Varying an antibody Fv against urease subunit gamma

How does an antibody hold a surface where charged, polar and oily groups sit side by side? This site on urease subunit gamma, made of helices and a short loop, mixes them closely. Covering a hydrophobic patch is usually favorable, but a polar group that loses its water generally needs a new partner in return. All the structures here are computed, and every change in binding is a prediction, not a measurement.

Target sequence: MHLSPQEKDKLLIVTAALLAERRLNRGLKLNHPEAVAWLSFLVLEGARDGKSVAELMQEGTTWLSRNQVMDGIPELVQEVQIEAVFPDGTKLVTLHDPIR

Starting design: VH: QVQLVQSGAEVKKPGASVKVSCKASGYTFTDYLIHWVRQAPGQGLEWMGRINPKDGDTKYAPRLQDRVTMTRDTSTSTVYMELSSLRSEDTAVYYCARYDYFERSLDYWGQGTTVTVSS VL: DVVMTQSPLSLPVTLGQPASISCKSSQSLLALLGENLLNWFQQRPGQSPRRLIYEGSNRASGVPDRFSGSGSGTDFTLKISRVEAEDVGVYYCMQNYLQSVTFGQGTRLEIK

Co-folded model of the target and the binder:
């Protein structure tokens, strides 16, 4: 089976998100790539569920709090940008200051 | 044999502070989070927060964040919960409990410490 | 904040009969690998809570097999197949998804 570059990128995001969720549920804090992957994954799933870009941008500020990530991560993750497939096409979602 | 042994009952006046200890034995102290849960008389369980004994990292319930402090002493395998500016509604039994990261659950509980706040 | 709602809050049961306790979550507790971050605890009169079930359906060590947990996502059930006198107490569900911890109100089980 051959995957497109975009399909490979989504698999990497899903894999990292699985790891991130497991670490959070163990009581550990996320590092930078884990935090980005978790937020990106939630955008991708929300888009497939039919949420709008506006809904995802609003909700995305609630998905991770400061005490779920390592020190300094909120300031490093000022934006998360991800292309997501919606029922009506592919759109760019940008989460602004998502870790509060 | 895993055991969490807490300090004895306390009677306090409003405005004072209380510090409850929880001594762990039978396992590697720094490998497990310790949670604190309280129960007012005739009421349910209320989560207060948790501490990571390895590095002292804490997370507190928002309603208590201004008044609760959790610390630990790795040399005695003991965690402490301090609650300040006590009120009558803080009268409760205070429990420590160990968090197992494989089962993602509170697997062992201390015997409880009764704190009574009365004038 | 995740709200956990138990029903019933009071459960009188005849010895030897089954009992069932419901716990509903305001948000899904189902992790991506399929585990449910839902726990059940028993608190006998005058005692500390004791863990019965973790991850929705896994019986903790030393817990009799008459206790079982079921459900997924937002709806969970604790069942006791045959109630014994020692089962008197208050039963709590607890969620701990993504380090958020909340308890249900408790269900008082009594022998009638």
């Amino acid at each position: 089976m051959h995957l497109s570059p975009q399909e490979k990128d989504k698999l990497l995001i899903v894999t990292a998100a699985l790891l991130a969720e497991r670490r959070l549920n163990r009581g550990l804090k996320l590092n930078h790539p884990e935090a980005v992957a978790w937020l990106s994954f939630l955008v991708l799933e929300g888009a497939r569920d039919g949420k709008s870009v506006a809904e995802l941008m609003q909700e995305g500020t609630t998905w991770l709090s400061r005490n779920q990530v390592m020190d300094g991560i909120p300031e490093l993750v000022q934006e998360v940008q991800i292309e997501a497939v919606f029922p009506d096409g592919t759109k760019l979602v940008t989460l602004h200051d998502p870790i509060r | 044999q895993v055991q969490l042994v807490q300090s004895g009952a306390e009677v306090k006046k409003p405005g004072a502070s209380v510090k409850v200890s929880c001594k762990a034995s039978g396992y590697t102290f720094t490998d497990y989070l310790i949670h604190w849960v309280r129960q007012a008389p005739g009421q349910g369980l209320e989560w207060m927060g948790r501490i990571n004994p390895k590095d002292g990292d804490t997370k507190y319930a928002p309603r208590l964040q201004d008044r609760v402090t959790m610390t630990r002493d790795t040399s005695t395998s003991t965690v402490y919960m301090e609650l300040s500016s006590l009120r009558s509604e803080d009268t409760a039994v205070y429990y420590c409990a160990r968090y197992d990261y494989f089962e993602r659950s509170l697997d062992y509980w201390g015997q409880g410490t009764t704190v009574t706040v009365s004038s | 904040d995740v709200v956990m709602t138990q029903s019933p809050l009071s459960l009188p049961v005849t010895l030897g009969q089954p009992a069932s306790i419901s716990c509903k979550s305001s948000q899904s507790l189902l992790a991506l690998l399929g585990e449910n971050l839902l726990n059940w605890f028993q608190q006998r009169p005058g005692q500390s809570p004791r863990r019965l079930i973790y991850e929705g359906s896994n019986r903790a060590s030393g817990v009799p097999d008459r206790f079982s947990g079921s459900g997924s996502g937002t709806d969970f059930t604790l069942k006791i197949s045959r109630v014994e006198a020692e089962d008197v107490g208050v039963y709590y569900c607890m969620q701990n998804y993504l380090q958020s911890v909340t308890f249900g109100q408790g269900t008082r089980l009594e022998i009638k």

Residues are numbered sequentially along each chain, and the binder's are marked heavy or light. In the starting model, CDR-L1 and CDR-L3 lie against the target helix running through L18, E21 and N25. CDR-H3 meets target N25 and R26, while CDR-H2 reaches target K29 and N67. Each trial is built on and compared with the parent, the best design so far.

Trial 1. What happens with heavy K59H and heavy Y99H?

Prediction: The modelled interaction is about as strong as before. In CDR-H2, heavy H59 rests against target N67 as the lysine did. In CDR-H3, heavy H99 gives up the tyrosine's hydrogen bond to the target N25 backbone and only grazes R26. A new hydrogen bond from heavy R50 to the target G27 backbone may offset that loss. The parent is kept.

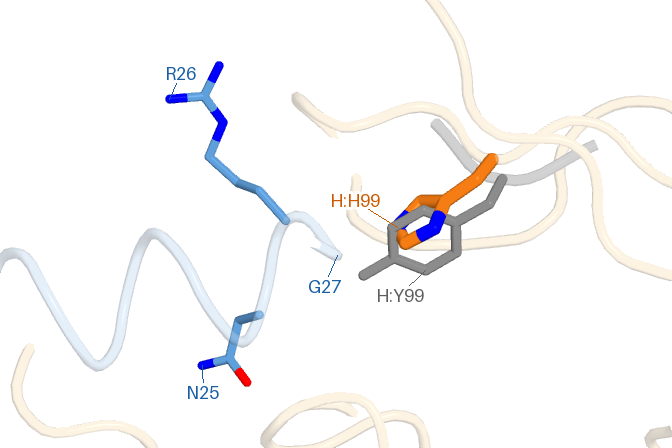
Heavy Y99H is shown with the old side chain in gray, the new one in orange, and target N25, R26 and G27 in blue. Dashes in these pictures mark polar contacts in a single prediction; the text follows the consensus of the predictions, so the two can differ.

Trial 2. How do light L32W and light N96R affect the design?

Prediction: Binding is predicted to be weaker. In the parent, light L32 of CDR-L1 nestles against target L18, E21 and F41, while light N96 of CDR-L3 hardly reaches N25. Either larger side chain could crowd the interface, but the variant cannot be placed reliably on the target, so this is conjecture. Neither mutation is kept.

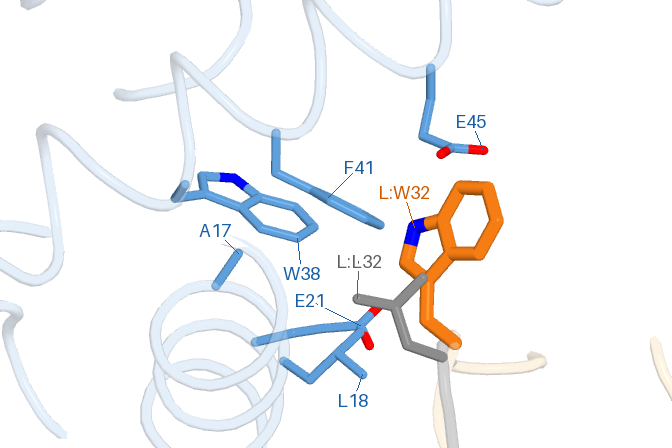
Light L32W is shown with nearby target residues, including L18, E21, W38 and F41.

Trial 3. What follows from light L30H together with light Y97H?

Prediction: The modelled interaction gets much weaker. Light Y97 in the parent's CDR-L3 lies against target E21 and hydrogen-bonds to it, whereas light L30 in CDR-L1 only brushes that residue. The tyrosine seems the costlier loss, although the variant's structure is too uncertain to show why it suffers. The parent stays.

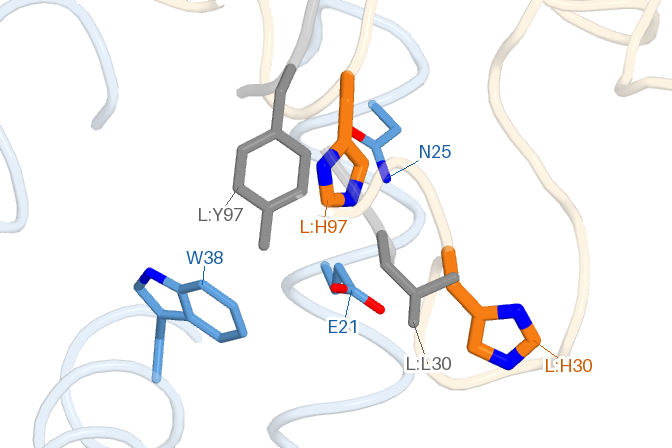
Light Y97H and light L30H appear with target E21, N25 and W38.

Trial 4. What do light A31M and light L33I do in CDR-L1?

Prediction: Computed binding is essentially unchanged. Light M31 reaches target E21 more fully than alanine did, but light I33 draws away from target L18. Other contacts also come and go, and the gains and losses may cancel. The mutations are set aside.

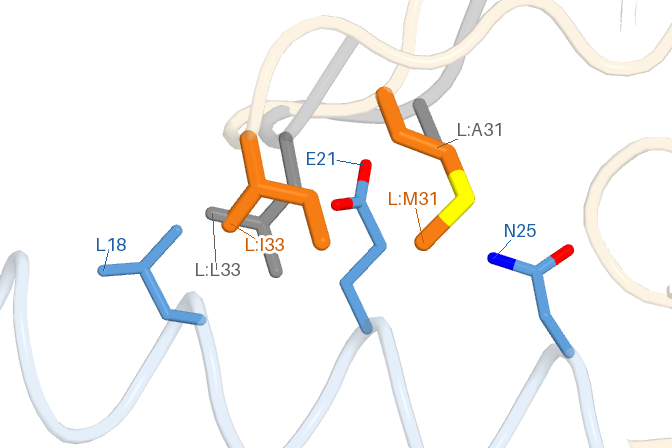
Light L33I and light A31M are drawn beside target L18, E21 and N25.

Trial 5. How does the design respond to heavy R104F?

Prediction: The modelled interaction gets much stronger. The CDR-H3 arginine lay against target N25 alone, while phenylalanine spreads across R22, N25 and R26. A flat, neutral ring can lie along arginine side chains, and the swap also removes a positive charge from a positive neighborhood. Both effects plausibly contribute. This variant becomes the parent.

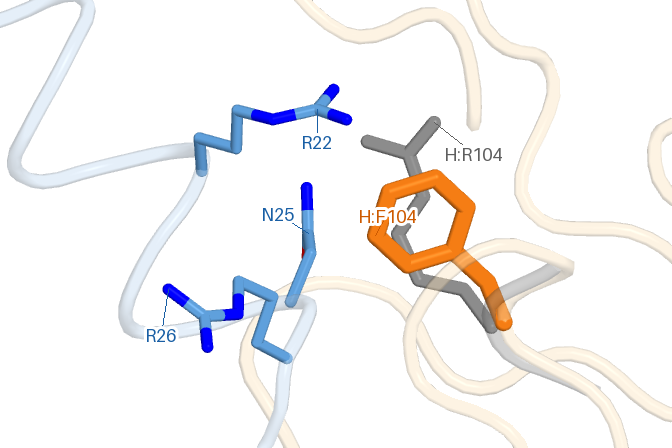
Heavy R104F is shown with target R22, N25 and R26.

Trial 6. What is the effect of light L32I?

Prediction: Modelled binding is weaker. Isoleucine keeps the contacts with target L18, E21 and F41 and the backbone hydrogen bond to E21, and it also touches W38. These contacts do not explain the decline, though branching closer to the backbone may suit this spot less well. Leucine stays.

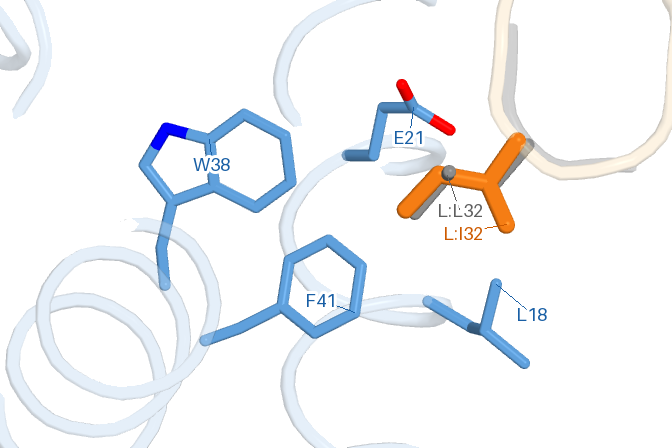
Light L32I appears among target L18, E21, W38 and F41.

Trial 7. What comes of pairing heavy K59A with light Q99P?

Prediction: The pair weakens the modelled interaction. Heavy K59 only skims target N67 in this parent, so alanine has little contact to lose. In CDR-L3, light P99 meets target Q68 instead of G27 and loses the hydrogen bond to the L28 backbone. Neighboring light L98 also loses its backbone hydrogen bond to target N25. Proline cannot donate a hydrogen bond and restricts loop shape, making it the likelier cause. The parent is retained.

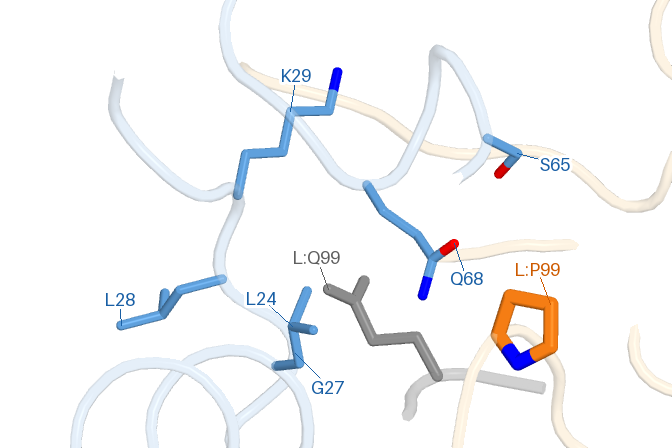
Light Q99P is shown with target residues including G27, L28 and Q68.

Trial 8. What happens with heavy D57P in CDR-H2?

Prediction: Computed binding holds about level. Proline stays against target K29 but cannot form the aspartate's salt bridge. That charge pair may be worth little overall, as is common when water competes for both partners. The parent does not change.

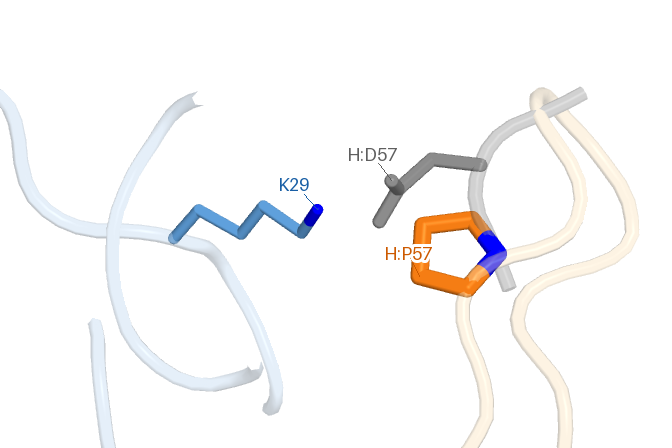
Heavy D57P is drawn next to target K29.

Trial 9. How do heavy K59T and light L33H fare?

Prediction: There is no appreciable change in predicted binding. Heavy T59 sits more closely against target N67, and light H33 adds target R22 to the existing L18 contact. Touching more of the target does not necessarily improve a design. Neither mutation is carried forward.

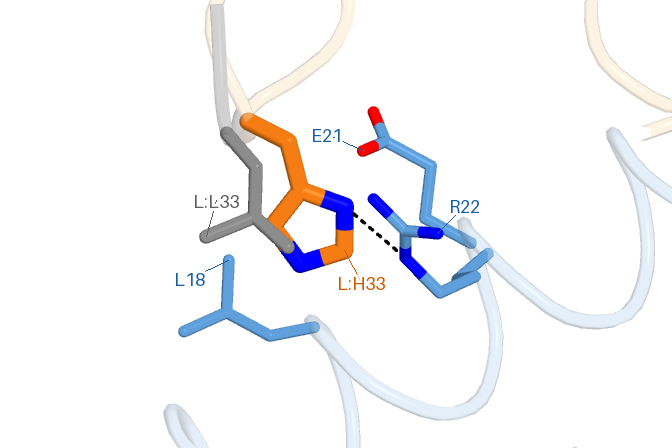
Light L33H appears with target L18, E21 and R22.

Trial 10. What results from light E35Q with light Y97H?

Prediction: Binding is predicted to be much weaker. In CDR-L1, neutral light Q35 loses the glutamate's salt bridge to target R22. Light H97 loses the hydrogen bond and close contact with target E21, probably because histidine is shorter than tyrosine. Light Y97H also featured in the large drop of trial 3, which points to the tyrosine, though neither trial isolates it. The parent stands.

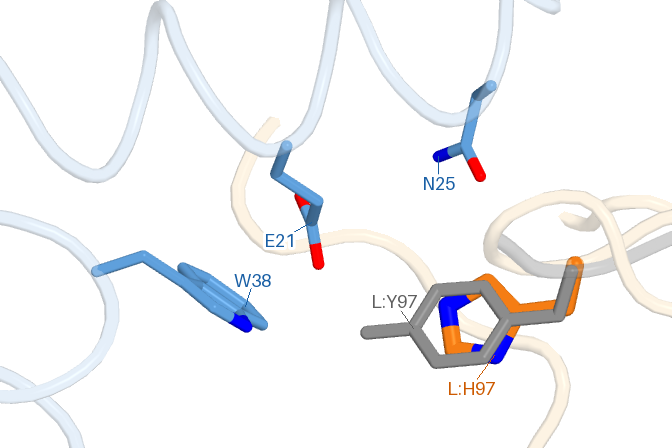
Light Y97H is shown near target E21, N25 and W38.

Trial 11. What do heavy L33I and heavy D57N do together?

Prediction: They make the modelled interaction stronger. Heavy I33 in CDR-H1 touches target G27 as leucine did. Heavy N57 remains against target K29 and trades the salt bridge for a hydrogen bond to the N67 backbone. The heavy T58 backbone also bonds to target N67, and light L33 reaches R22. Unlike aspartate, asparagine has a side chain that donates hydrogen bonds, which may help here, but the credit belongs to the pair. Both mutations enter the parent.

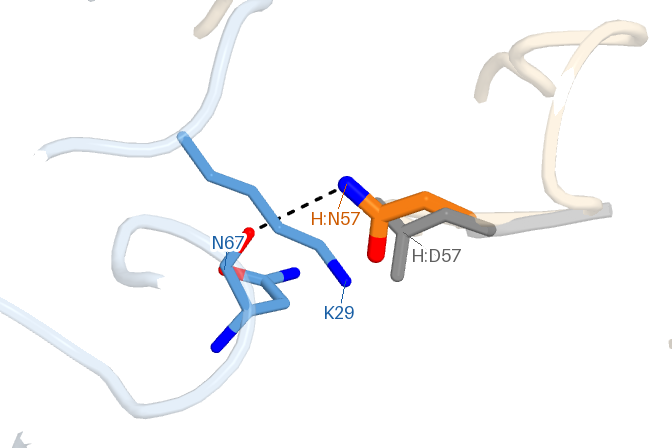
Heavy D57N is shown with target K29 and N67, the old binder overlaid on the new pose.

Trial 12. How does the design respond to heavy I33W and light L98F?

Prediction: Modelled binding becomes much weaker. Heavy W33 still meets target G27, and light F98 in CDR-L3 extends its packing from target L24 to E21, N25 and W38. However, heavy N57 and heavy T58 lose their hydrogen bonds to target N67, and heavy N57 leaves K29. One or both bulky rings may shift the Fv enough to loosen CDR-H2. Both are dropped.

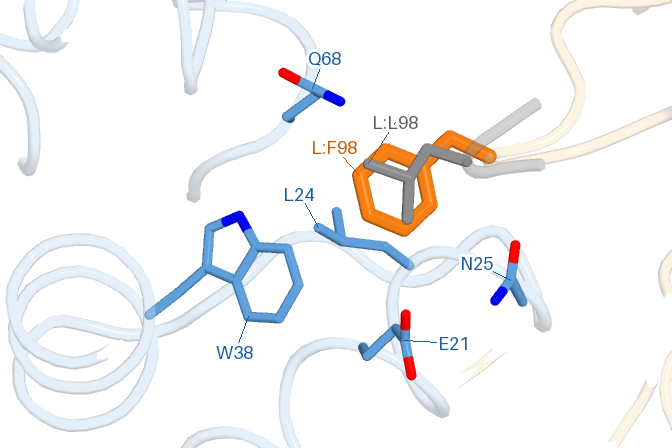
Light L98F appears with target E21, L24, N25, W38 and Q68.

Trial 13. What follows from heavy Y99F and heavy Y101G in CDR-H3?

Prediction: The computed interaction gets stronger. Heavy F99 stays against target R26 without the hydroxyl that bonded to the N25 backbone, and heavy G101 gives up most of the tyrosine's contact with R26. Meanwhile, heavy F104 regains contacts with target R22 and R26 that are missing from the parent's model. Trimming its neighbors may let that ring settle, though the two mutations cannot be judged separately. This variant is the new parent.

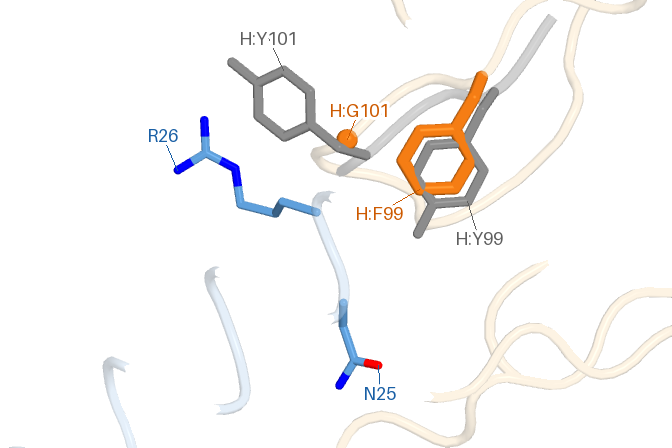
Heavy Y99F and heavy Y101G are drawn with target N25 and R26.

Trial 14. What is the effect of heavy N57Y?

Prediction: Expected binding is weaker. Tyrosine still touches target K29 and reaches out to hydrogen-bond with D71. The hydrogen bonds to target N67 disappear, however, along with the salt bridge from heavy D55 to target K29 and the contact of heavy F104 with target R22. The larger side chain seems to disturb more than it adds. Asparagine is kept.

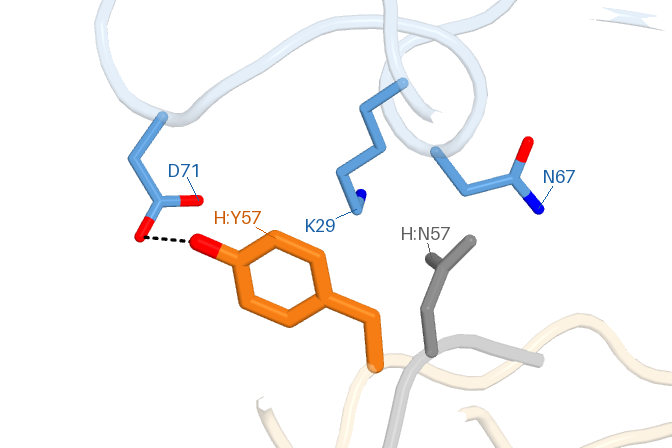
Heavy N57Y is shown beside target K29, N67 and D71.

Trial 15. What happens with heavy F102D and light L37M?

Prediction: The modelled interaction weakens. Heavy position 102 in CDR-H3 only grazes target R26 with either side chain, and light M37 in CDR-L1 meets target N25 as leucine did. These direct contacts explain little, but heavy F104 loses touch with target R22, suggesting an indirect effect. The parent remains.

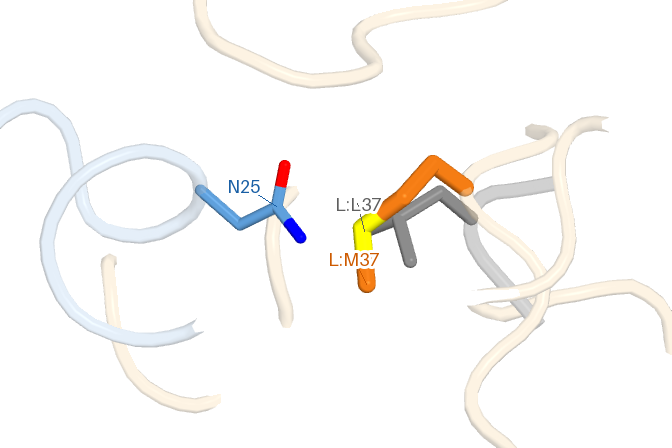
Light L37M appears next to target N25.

The best design overall comes from trial 13 and is predicted to bind much more strongly than the start. It carries L33I, D57N, Y99F, Y101G and R104F, all in the heavy chain, and its interface is modelled with confidence.

Final design: VH: QVQLVQSGAEVKKPGASVKVSCKASGYTFTDYIIHWVRQAPGQGLEWMGRINPKDGNTKYAPRLQDRVTMTRDTSTSTVYMELSSLRSEDTAVYYCARFDGFEFSLDYWGQGTTVTVSS VL: DVVMTQSPLSLPVTLGQPASISCKSSQSLLALLGENLLNWFQQRPGQSPRRLIYEGSNRASGVPDRFSGSGSGTDFTLKISRVEAEDVGVYYCMQNYLQSVTFGQGTRLEIK

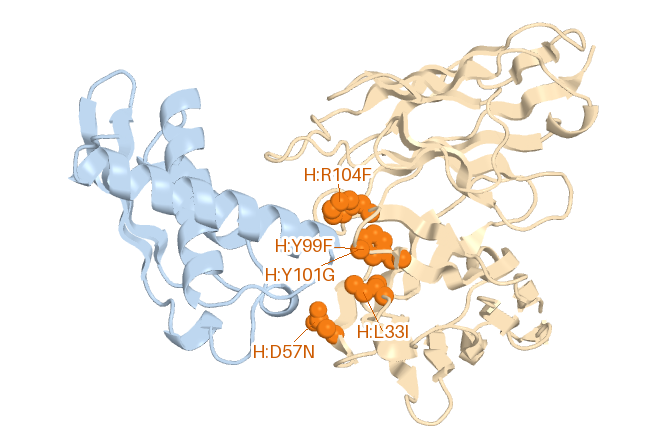
The whole final complex is shown with the target in pale blue, the binder in pale orange, and side chains that differ from the start as orange spheres.

Against this target, the predictions most clearly favor a neutral aromatic ring at heavy 104, lying across target R22, N25 and R26. Nearby, they favor phenylalanine at heavy 99 combined with glycine at heavy 101. They also favor a small amide at heavy 57 combined with isoleucine at heavy 33, with CDR-H2 hydrogen-bonding to target N67 and heavy D55 pairing with target K29. In the light chain, they support keeping leucine at 32 against target L18 and F41. Paired mutations further suggest keeping light Y97 for target E21, acidic light E35 for target R22, and light Q99 for the target backbone.

The predictions disfavor isoleucine at light 32, tyrosine at heavy 57, and large rings placed together at heavy 33 and light 98. Histidine at light 97, tryptophan at light 32 and proline at light 99 are also suspect, though each appears only alongside another mutation. Heavy 59 and light 33 look more tolerant, accepting some substitutions with little change in predicted binding.